Mutations in a minibinder against a DsbD N-terminal domain protein

The target was the thiol:disulfide interchange protein DsbD N-terminal domain-containing protein from Myxococcales.

Target sequence: MPTPTAQVQPEAPAEPSYTVDVEVPPKTMRGQEAIARVRVEPKAPWHINLDYPAKLRLQSSEAIELDATLLHKDDAERFDGEALVFSVLFTPQAKGQHSIAAEVDFAVCGDAACGPVTEAVQLAFEVGCHENDTGLC

Starting minibinder sequence: NLSPEEEREVERFVRARLPKVREKLARAGWPESGFYLRSLFAIDLRKNFGRYRAQGINFSNQAAVRSLERVLAQ

Folding the sequences together gives this model.
């Protein structure tokens, strides 16, 4: 029986490949501004789709003052085929362990497909007391 | 894409702001690094968007950050 000759098949859609990392400063202090970052990096051969309306949405809370709760792609620190980076300015209002819930919307494209992505992340950090803070420090 | 003139304007802005950003890093106790400098420039533009636009500054956060990276590499 003849072995079937392999045909070139359309490339099956590969799943988008990327990482989403959060970077939190080594120290945060109650009442003092701090910066965290959300970084998206596609894995080759995937690239960030620059036409997609990328954004970062952050949940507000009474424990954490946010400079902004919605960042658009034009607010991004970096937005090119290799990375999407948002910088988040926040001011903790209470000591202890806290986090900011966030969702990042972006798209990555490979050779055959583009895929929009929403990833939920938590920006987790500990809040200390400033040396002249008279609270429960 | 920025014209060469626009790129020079962005670099002038970055060089003028860099000492202030370094001062903020020092007050916050953060390391003086490209990571924090890039973030602070992006945040500064976002927070002061209207003021800078009124002064005729029309480049994006990304353009400022790219210019900063070039300045720091020199």
């Amino acid at each position: 029986m003849p072995t079937p000759t392999a045909q070139v098949q359309p490339e099956a859609p590969a799943e988008p490949s990327y990482t989403v990392d959060v970077e939190v400063p080594p120290k945060t202090m109650r009442g003092q501004e701090a910066i965290a970052r959300v970084r998206v990096e596609p894995k080759a051969p995937w690239h960030i789709n620059l036409d997609y309306p990328a954004k970062l949405r952050l949940q507000s809370s009474e424990a954490i003052e946010l400079d902004a709760t919605l960042l658009h792609k034009d607010d991004a620190e970096r937005f090119d085929g290799e990375a999407l980076v948002f910088s988040v300015l926040f001011t903790p209002q209470a000591k202890g362990q806290h986090s900011i819930a966030a969702e990042v919307d972006f798209a990555v494209c490979g050779d055959a497909a583009c895929g929009p992505v929403t990833e939920a992340v938590q920006l987790a950090f500990e809040v200390g007391c400033h040396e002249n803070d008279t609270g429960l420090c | 894409n920025l014209s060469p003139e626009e790129e020079r304007e962005v670099e002038r802005f970055v060089r003028a702001r860099l000492p202030k950003v370094r001062e903020k890093l020092a007050r916050a106790g953060w390391p003086e690094s490209g990571f924090y400098l890039r973030s602070l420039f992006a945040i500064d533009l976002r927070k002061n968007f209207g003021r800078y636009r009124a002064q005729g500054i029309n480049f994006s956060n990304q353009a400022a950050v790219r210019s900063l990276e070039r300045v720091l590499a020199q």

None of these binders was made or assayed, and all structures and binding effects are predictions.

The starting binder served as the initial template. The first design put arginine in place of Asn61 and glycine in place of Gln62, in helix 3. Asn61 had hydrogen-bonded to the target backbone at Asp75, and Gln62 at Lys73 and Ala76. With these mutations, predicted affinity slipped. No reliable complex emerged; losing those bonds may have mattered, but neither mutation was tried alone.

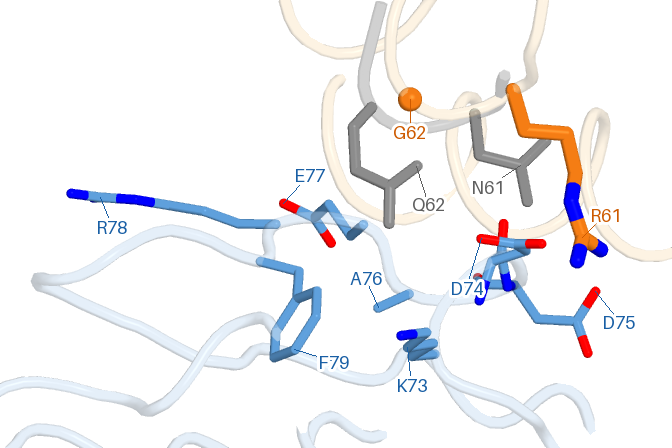
Arginine in place of Asn61 and glycine in place of Gln62, overlaid on the template pose near target Lys73 to Phe79, with old side chains gray, new ones orange and target residues blue. Each close-up shows one of several predicted models, with close polar atoms joined by dashes; the text counts only contacts that most of the models share.

The next design had proline in place of Ala28, which had grazed target Gln32, and phenylalanine in place of Lys47, which had rested against target Asp67. It was predicted to associate less readily than the template. Its placement was uncertain. Proline may have disturbed helix 1, or phenylalanine may have suited the acidic neighbor poorly.

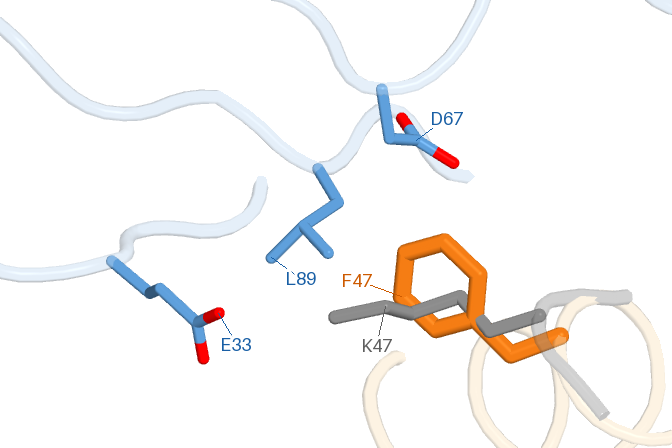
Phenylalanine in place of Lys47, with target Glu33, Asp67 and Leu89.

Isoleucine in place of Ser39 was combined with histidine in place of Arg46, both in helix 2. Ser39 had touched target Ile35 and hydrogen-bonded to Arg37, Glu77 and Ser87; Arg46 had formed a salt bridge with target Asp67 and lain against Leu71 and Asp75. Predicted binding moved downward. The complex was poorly defined, and either mutation could have been responsible.

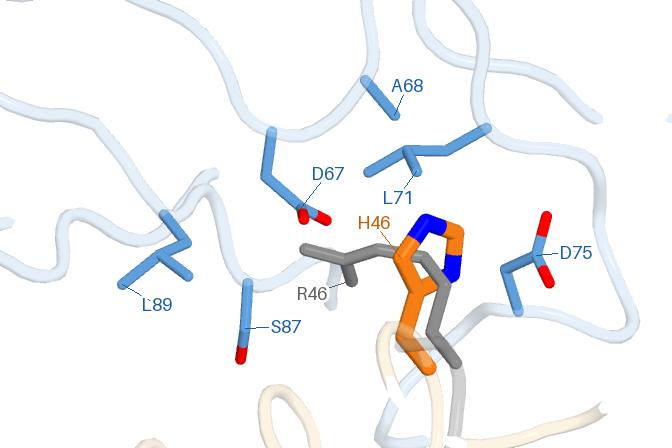
Histidine in place of Arg46, overlaid on the template pose near target Asp67, Leu71 and Asp75.

Histidine in place of Tyr36 changed a helix 2 residue that had only brushed target Pro25. The prediction was essentially no change in binding. Histidine lightly touched target Ile35, suggesting a peripheral position.

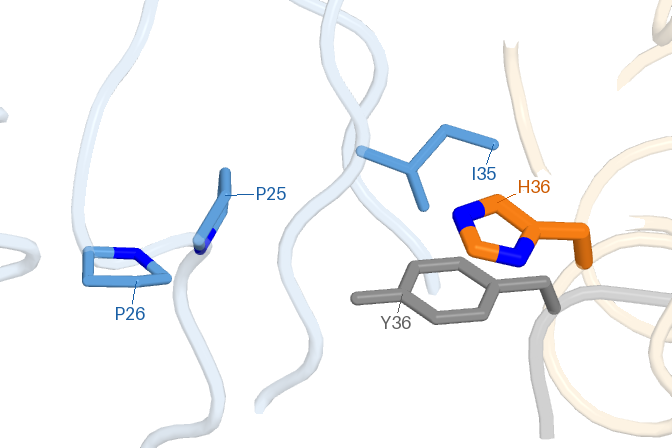
Histidine in place of Tyr36, with target Pro25, Pro26 and Ile35.

Another design carried lysine in place of Arg38 and tyrosine in place of Asn61. Arg38 had paired with target Glu77 while close to the like charges of target Arg37 and Arg39, and Asn61 had bonded to the target backbone. The model indicated probable impairment. It gave no dependable arrangement, so a weakened salt bridge could not be distinguished from a lost hydrogen bond.

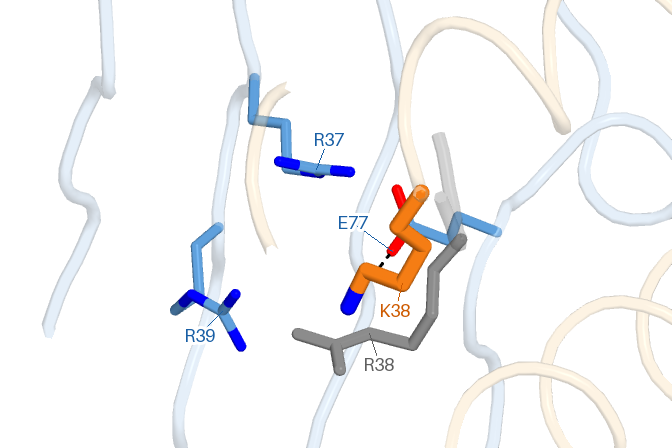
Lysine in place of Arg38, with target Arg37, Arg39 and Glu77.

Tyrosine in place of Arg27, which had no steady target contact, accompanied valine in place of Ala42, which had sat against target Glu77. Computationally, this looked like a downgrade. The binder was not placed with confidence. Branched valine may have crowded Glu77, although its effect was not isolated.

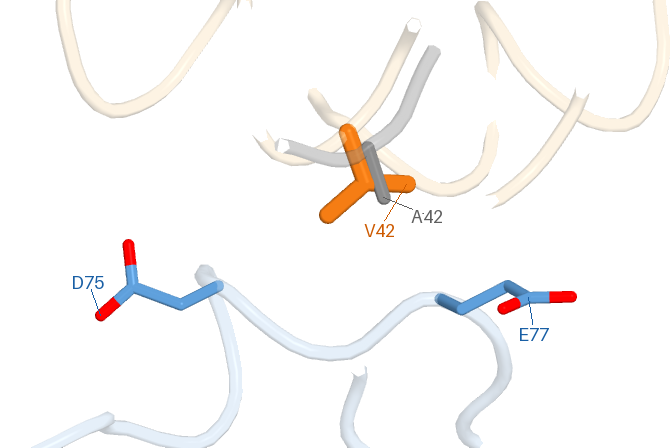
Valine in place of Ala42, with target Asp75 and Glu77.

Alanine in place of Ser39 removed the hydroxyl that had bonded to target Arg37, Glu77 and Ser87. With this mutation, predicted affinity was preserved, and the template was kept. Alanine retained only the contact with target Ile35, so small size apparently mattered more here than hydrogen bonding.

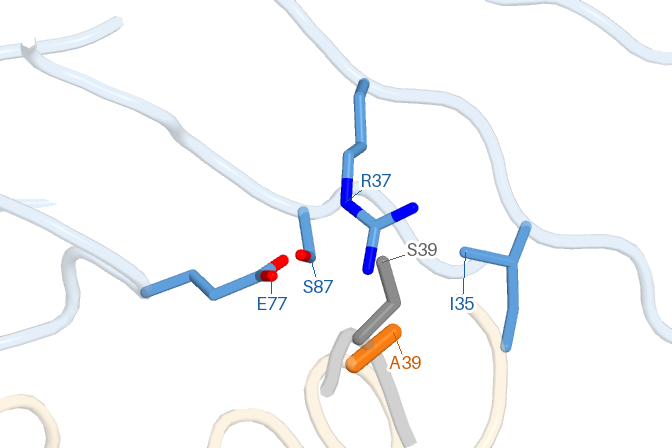
Alanine in place of Ser39, with target Ile35, Arg37, Glu77 and Ser87.

The following design had glutamate in place of Ala28, at the edge near target Gln32, and threonine in place of Ser39, amid its polar partners. It was expected to associate less readily than the template. No clear binding mode was found. Glutamate might have been repelled by target Glu33, or threonine's extra methyl might not have fitted.

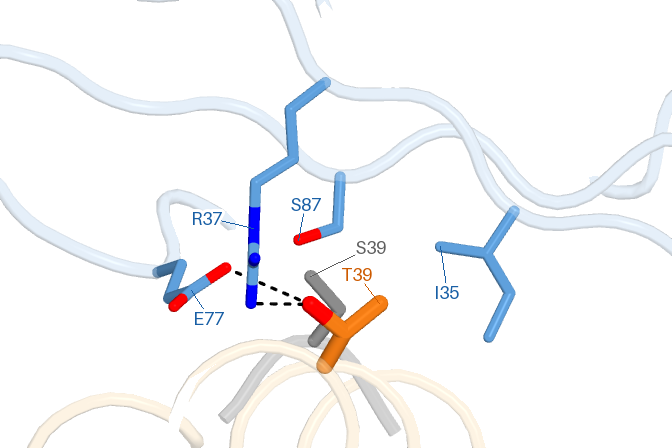
Threonine in place of Ser39, with target Ile35, Arg37, Glu77 and Ser87.

Glutamine in place of Ser39 put a longer polar side chain where serine had met the target's strands. Predicted binding went down. The pose was unresolved, but alongside the alanine result this suggested too little room for glutamine.

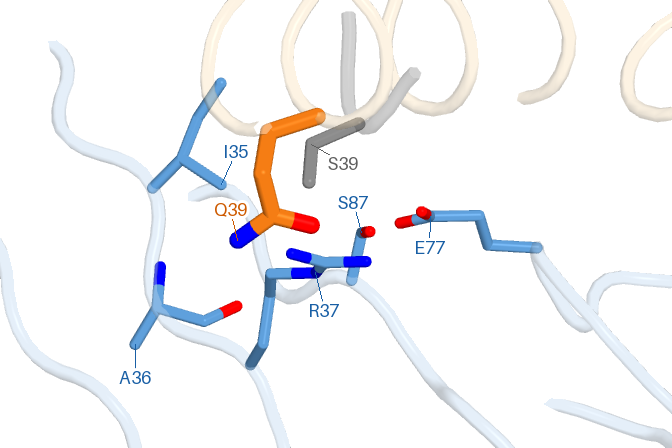
Glutamine in place of Ser39, overlaid on the template pose near target Ile35, Arg37, Glu77 and Ser87.

Tyrosine in place of Arg46 removed the charge that had paired with target Asp67. The result was a worse predicted binder. No trustworthy complex was obtained; a neutral ring was presumably a poor substitute for a flexible cation between target Asp67 and Asp75.

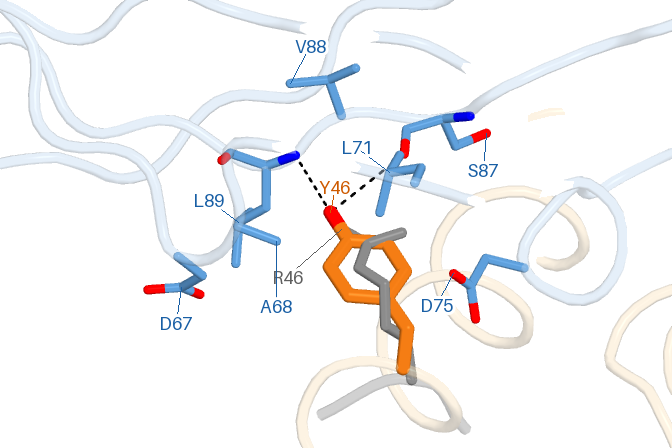
Tyrosine in place of Arg46, with target Asp67, Leu71 and Asp75.

Leucine in place of Val65 lengthened a helix 3 side chain that had leaned on target Glu77. The model indicated probable improvement, and this design became the template. Leucine kept that contact, and its reach or greater helix propensity may have helped. Elsewhere, salt bridges from binder Lys24 to target Glu33 and from binder Arg38 to target Glu77 disappeared, but so did Arg38's unfavorable approach to target Arg37.

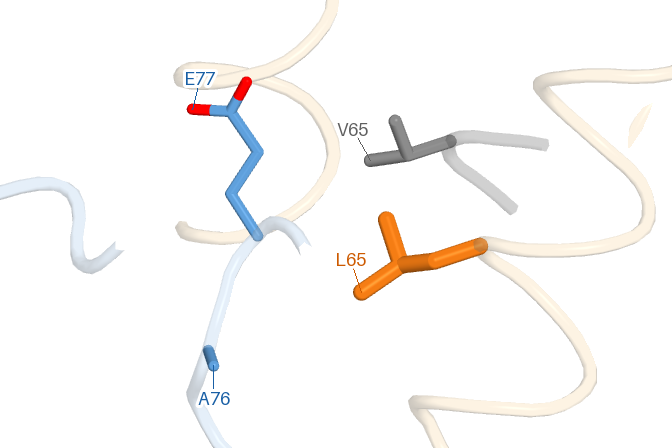
Leucine in place of Val65, with target Ala76 and Glu77.

Arginine in place of Ala28, which had skimmed target Gln32, was paired with aspartate in place of Glu32, a binder loop residue without steady target contact. In computation this looked like an upgrade, and both were carried forward. Arg28 formed a salt bridge with target Glu33, a plausible but unisolated cause, while Asp32 made no lasting contact. Binder Phe35 gained a backbone hydrogen bond to target Arg37, and binder Arg38 again paired with Glu77 and approached Arg37. Binder Ile43 lost contact with target Ile35 and Ser87.

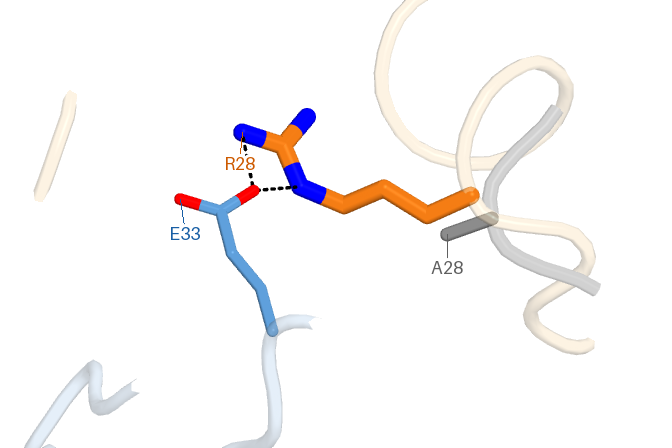
Arginine in place of Ala28, with target Glu33.

Tyrosine in place of Leu40 altered a helix 2 residue that had lain against target Ile35. With this mutation, predicted affinity climbed, and the design became the template. Tyrosine made only glancing contact with Ile35, but binder Ile43 regained its packing against target Ile35 and Ser87. The benefit may therefore have come from how the helix was seated.

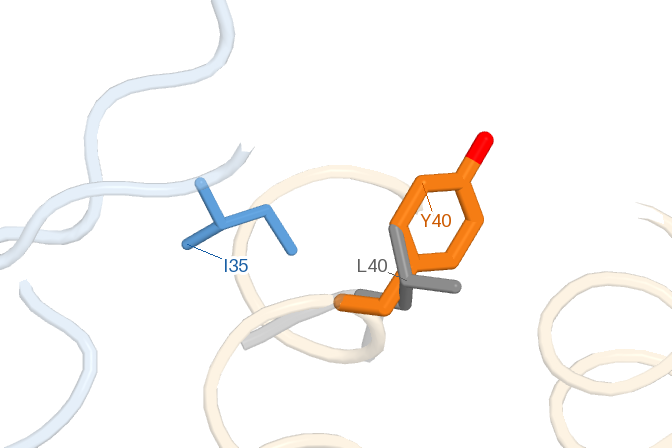
Tyrosine in place of Leu40, with target Ile35.

Leucine in place of Arg46 put a nonpolar group where arginine had met target Asp67, Leu71 and Asp75. This design was predicted to associate far less readily than the template. It had no well-defined pose, suggesting that hydrophobic contact could not replace the salt bridge.

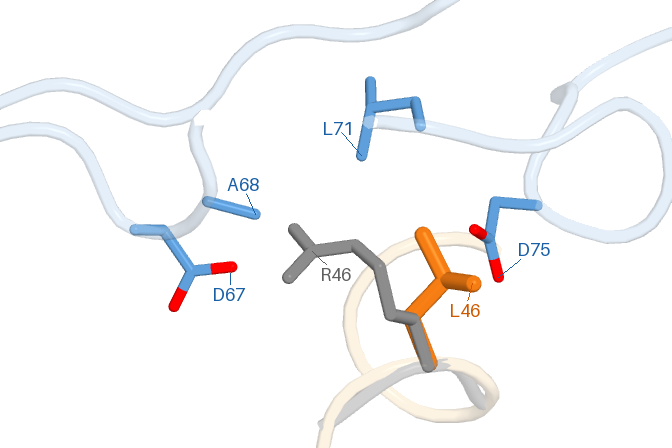
Leucine in place of Arg46, overlaid on the template pose near target Asp67, Leu71 and Asp75.

Glycine in place of Ala42 and isoleucine in place of Leu65 changed two residues that had both touched target Glu77. Predicted binding fell sharply. The complex could not be modelled reliably. Both substitutes favor helices less and could have loosened the fit around Glu77, but their effects were not separated.

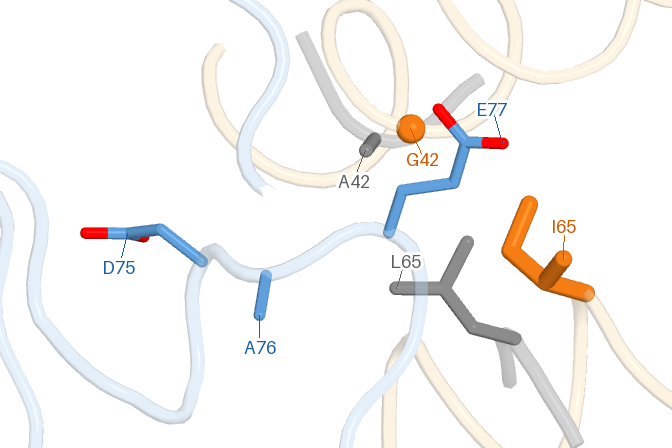
Glycine in place of Ala42 and isoleucine in place of Leu65, with target Asp75, Ala76 and Glu77.

Aspartate in place of Arg46 reversed the charge that had faced target Asp67. This gave a far worse predicted binder. No convincing pose remained, consistent with a lost salt bridge and repulsion from target Asp67 and Asp75.

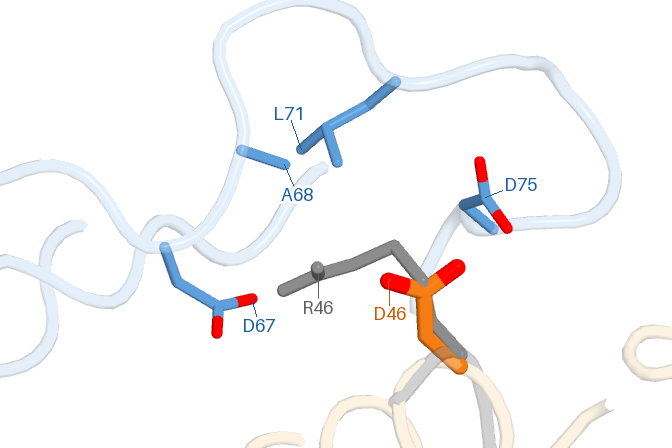
Aspartate in place of Arg46, overlaid on the template pose near target Asp67, Leu71 and Asp75.

Valine in place of Leu25, in helix 1, came with alanine in place of Gly50, in helix 2; neither original residue had steadily touched the target. The model indicated probable improvement, and both entered the template. The new residues also lacked steady contacts, so the interface did not explain the gain. Alanine may have stabilized its helix.

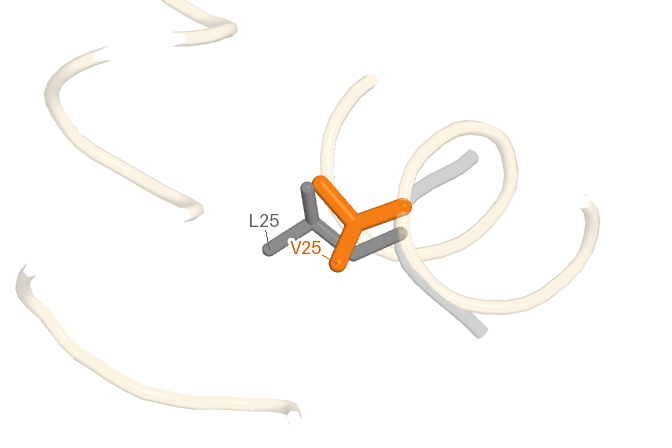
Valine in place of Leu25, with no target residue close enough to be drawn.

Glycine in place of Ser39 was combined with tyrosine in place of Leu65. Serine had bonded to target Arg37, Glu77 and Ser87, and leucine had rested on Glu77. In computation this looked like a large downgrade. Glycine only grazed serine's former partners, while tyrosine lay against target Ala76 and Glu77. Because alanine had been tolerated at position 39, lost hydrogen bonds alone seemed an unlikely explanation; glycine's flexibility or tyrosine's bulk may have contributed.

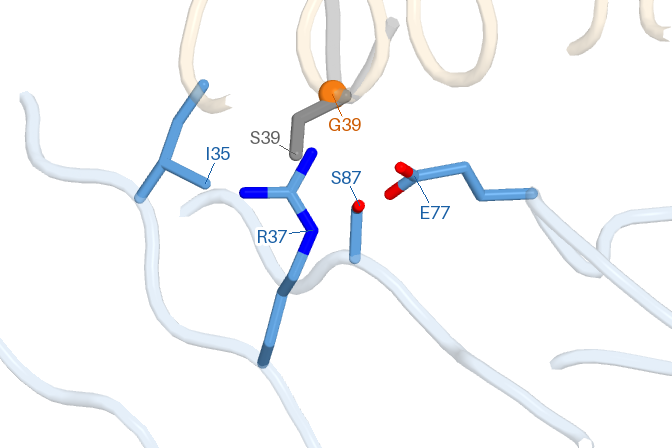
Glycine in place of Ser39, with target Ile35, Arg37, Glu77 and Ser87.

The best design overall carried Val25, Arg28, Asp32, Tyr40, Ala50 and Leu65. It was predicted to bind far better than the starting binder, with a confidently modelled interface.

Final minibinder sequence: NLSPEEEREVERFVRARLPKVREKVARRGWPDSGFYLRSYFAIDLRKNFARYRAQGINFSNQAALRSLERVLAQ

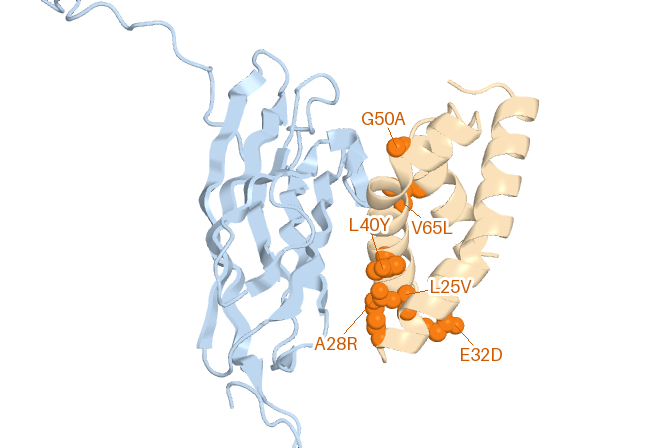
The whole final complex, with the target pale blue, the binder pale orange and side chains that differ from the start as orange spheres.

The predictions favored a binder that laid nonpolar side chains across the target's strands and met the surrounding acidic residues with positive charge. Binder Trp30 and Ile43 covered target Ile35, with Ile43 also reaching Leu89, and binder Phe35 lay against target Arg37; these three binder positions were never varied. Binder Arg46 and Lys47 paired with target Asp67, Arg38 with target Glu77, and Arg28 with target Glu33. Binder Asn61 and Gln62 hydrogen-bonded to the target backbone.

The clearest preferences were arginine at binder position 46, small serine or alanine at 39, tyrosine over leucine at 40, and leucine over valine at 65. The predictions argued against neutral or acidic residues at 46 and larger side chains at 39. Replacing Arg38, Ala42, Lys47, Asn61 or Gln62, or putting glycine at 39, also appeared unfavorable, though only on the evidence of paired mutations.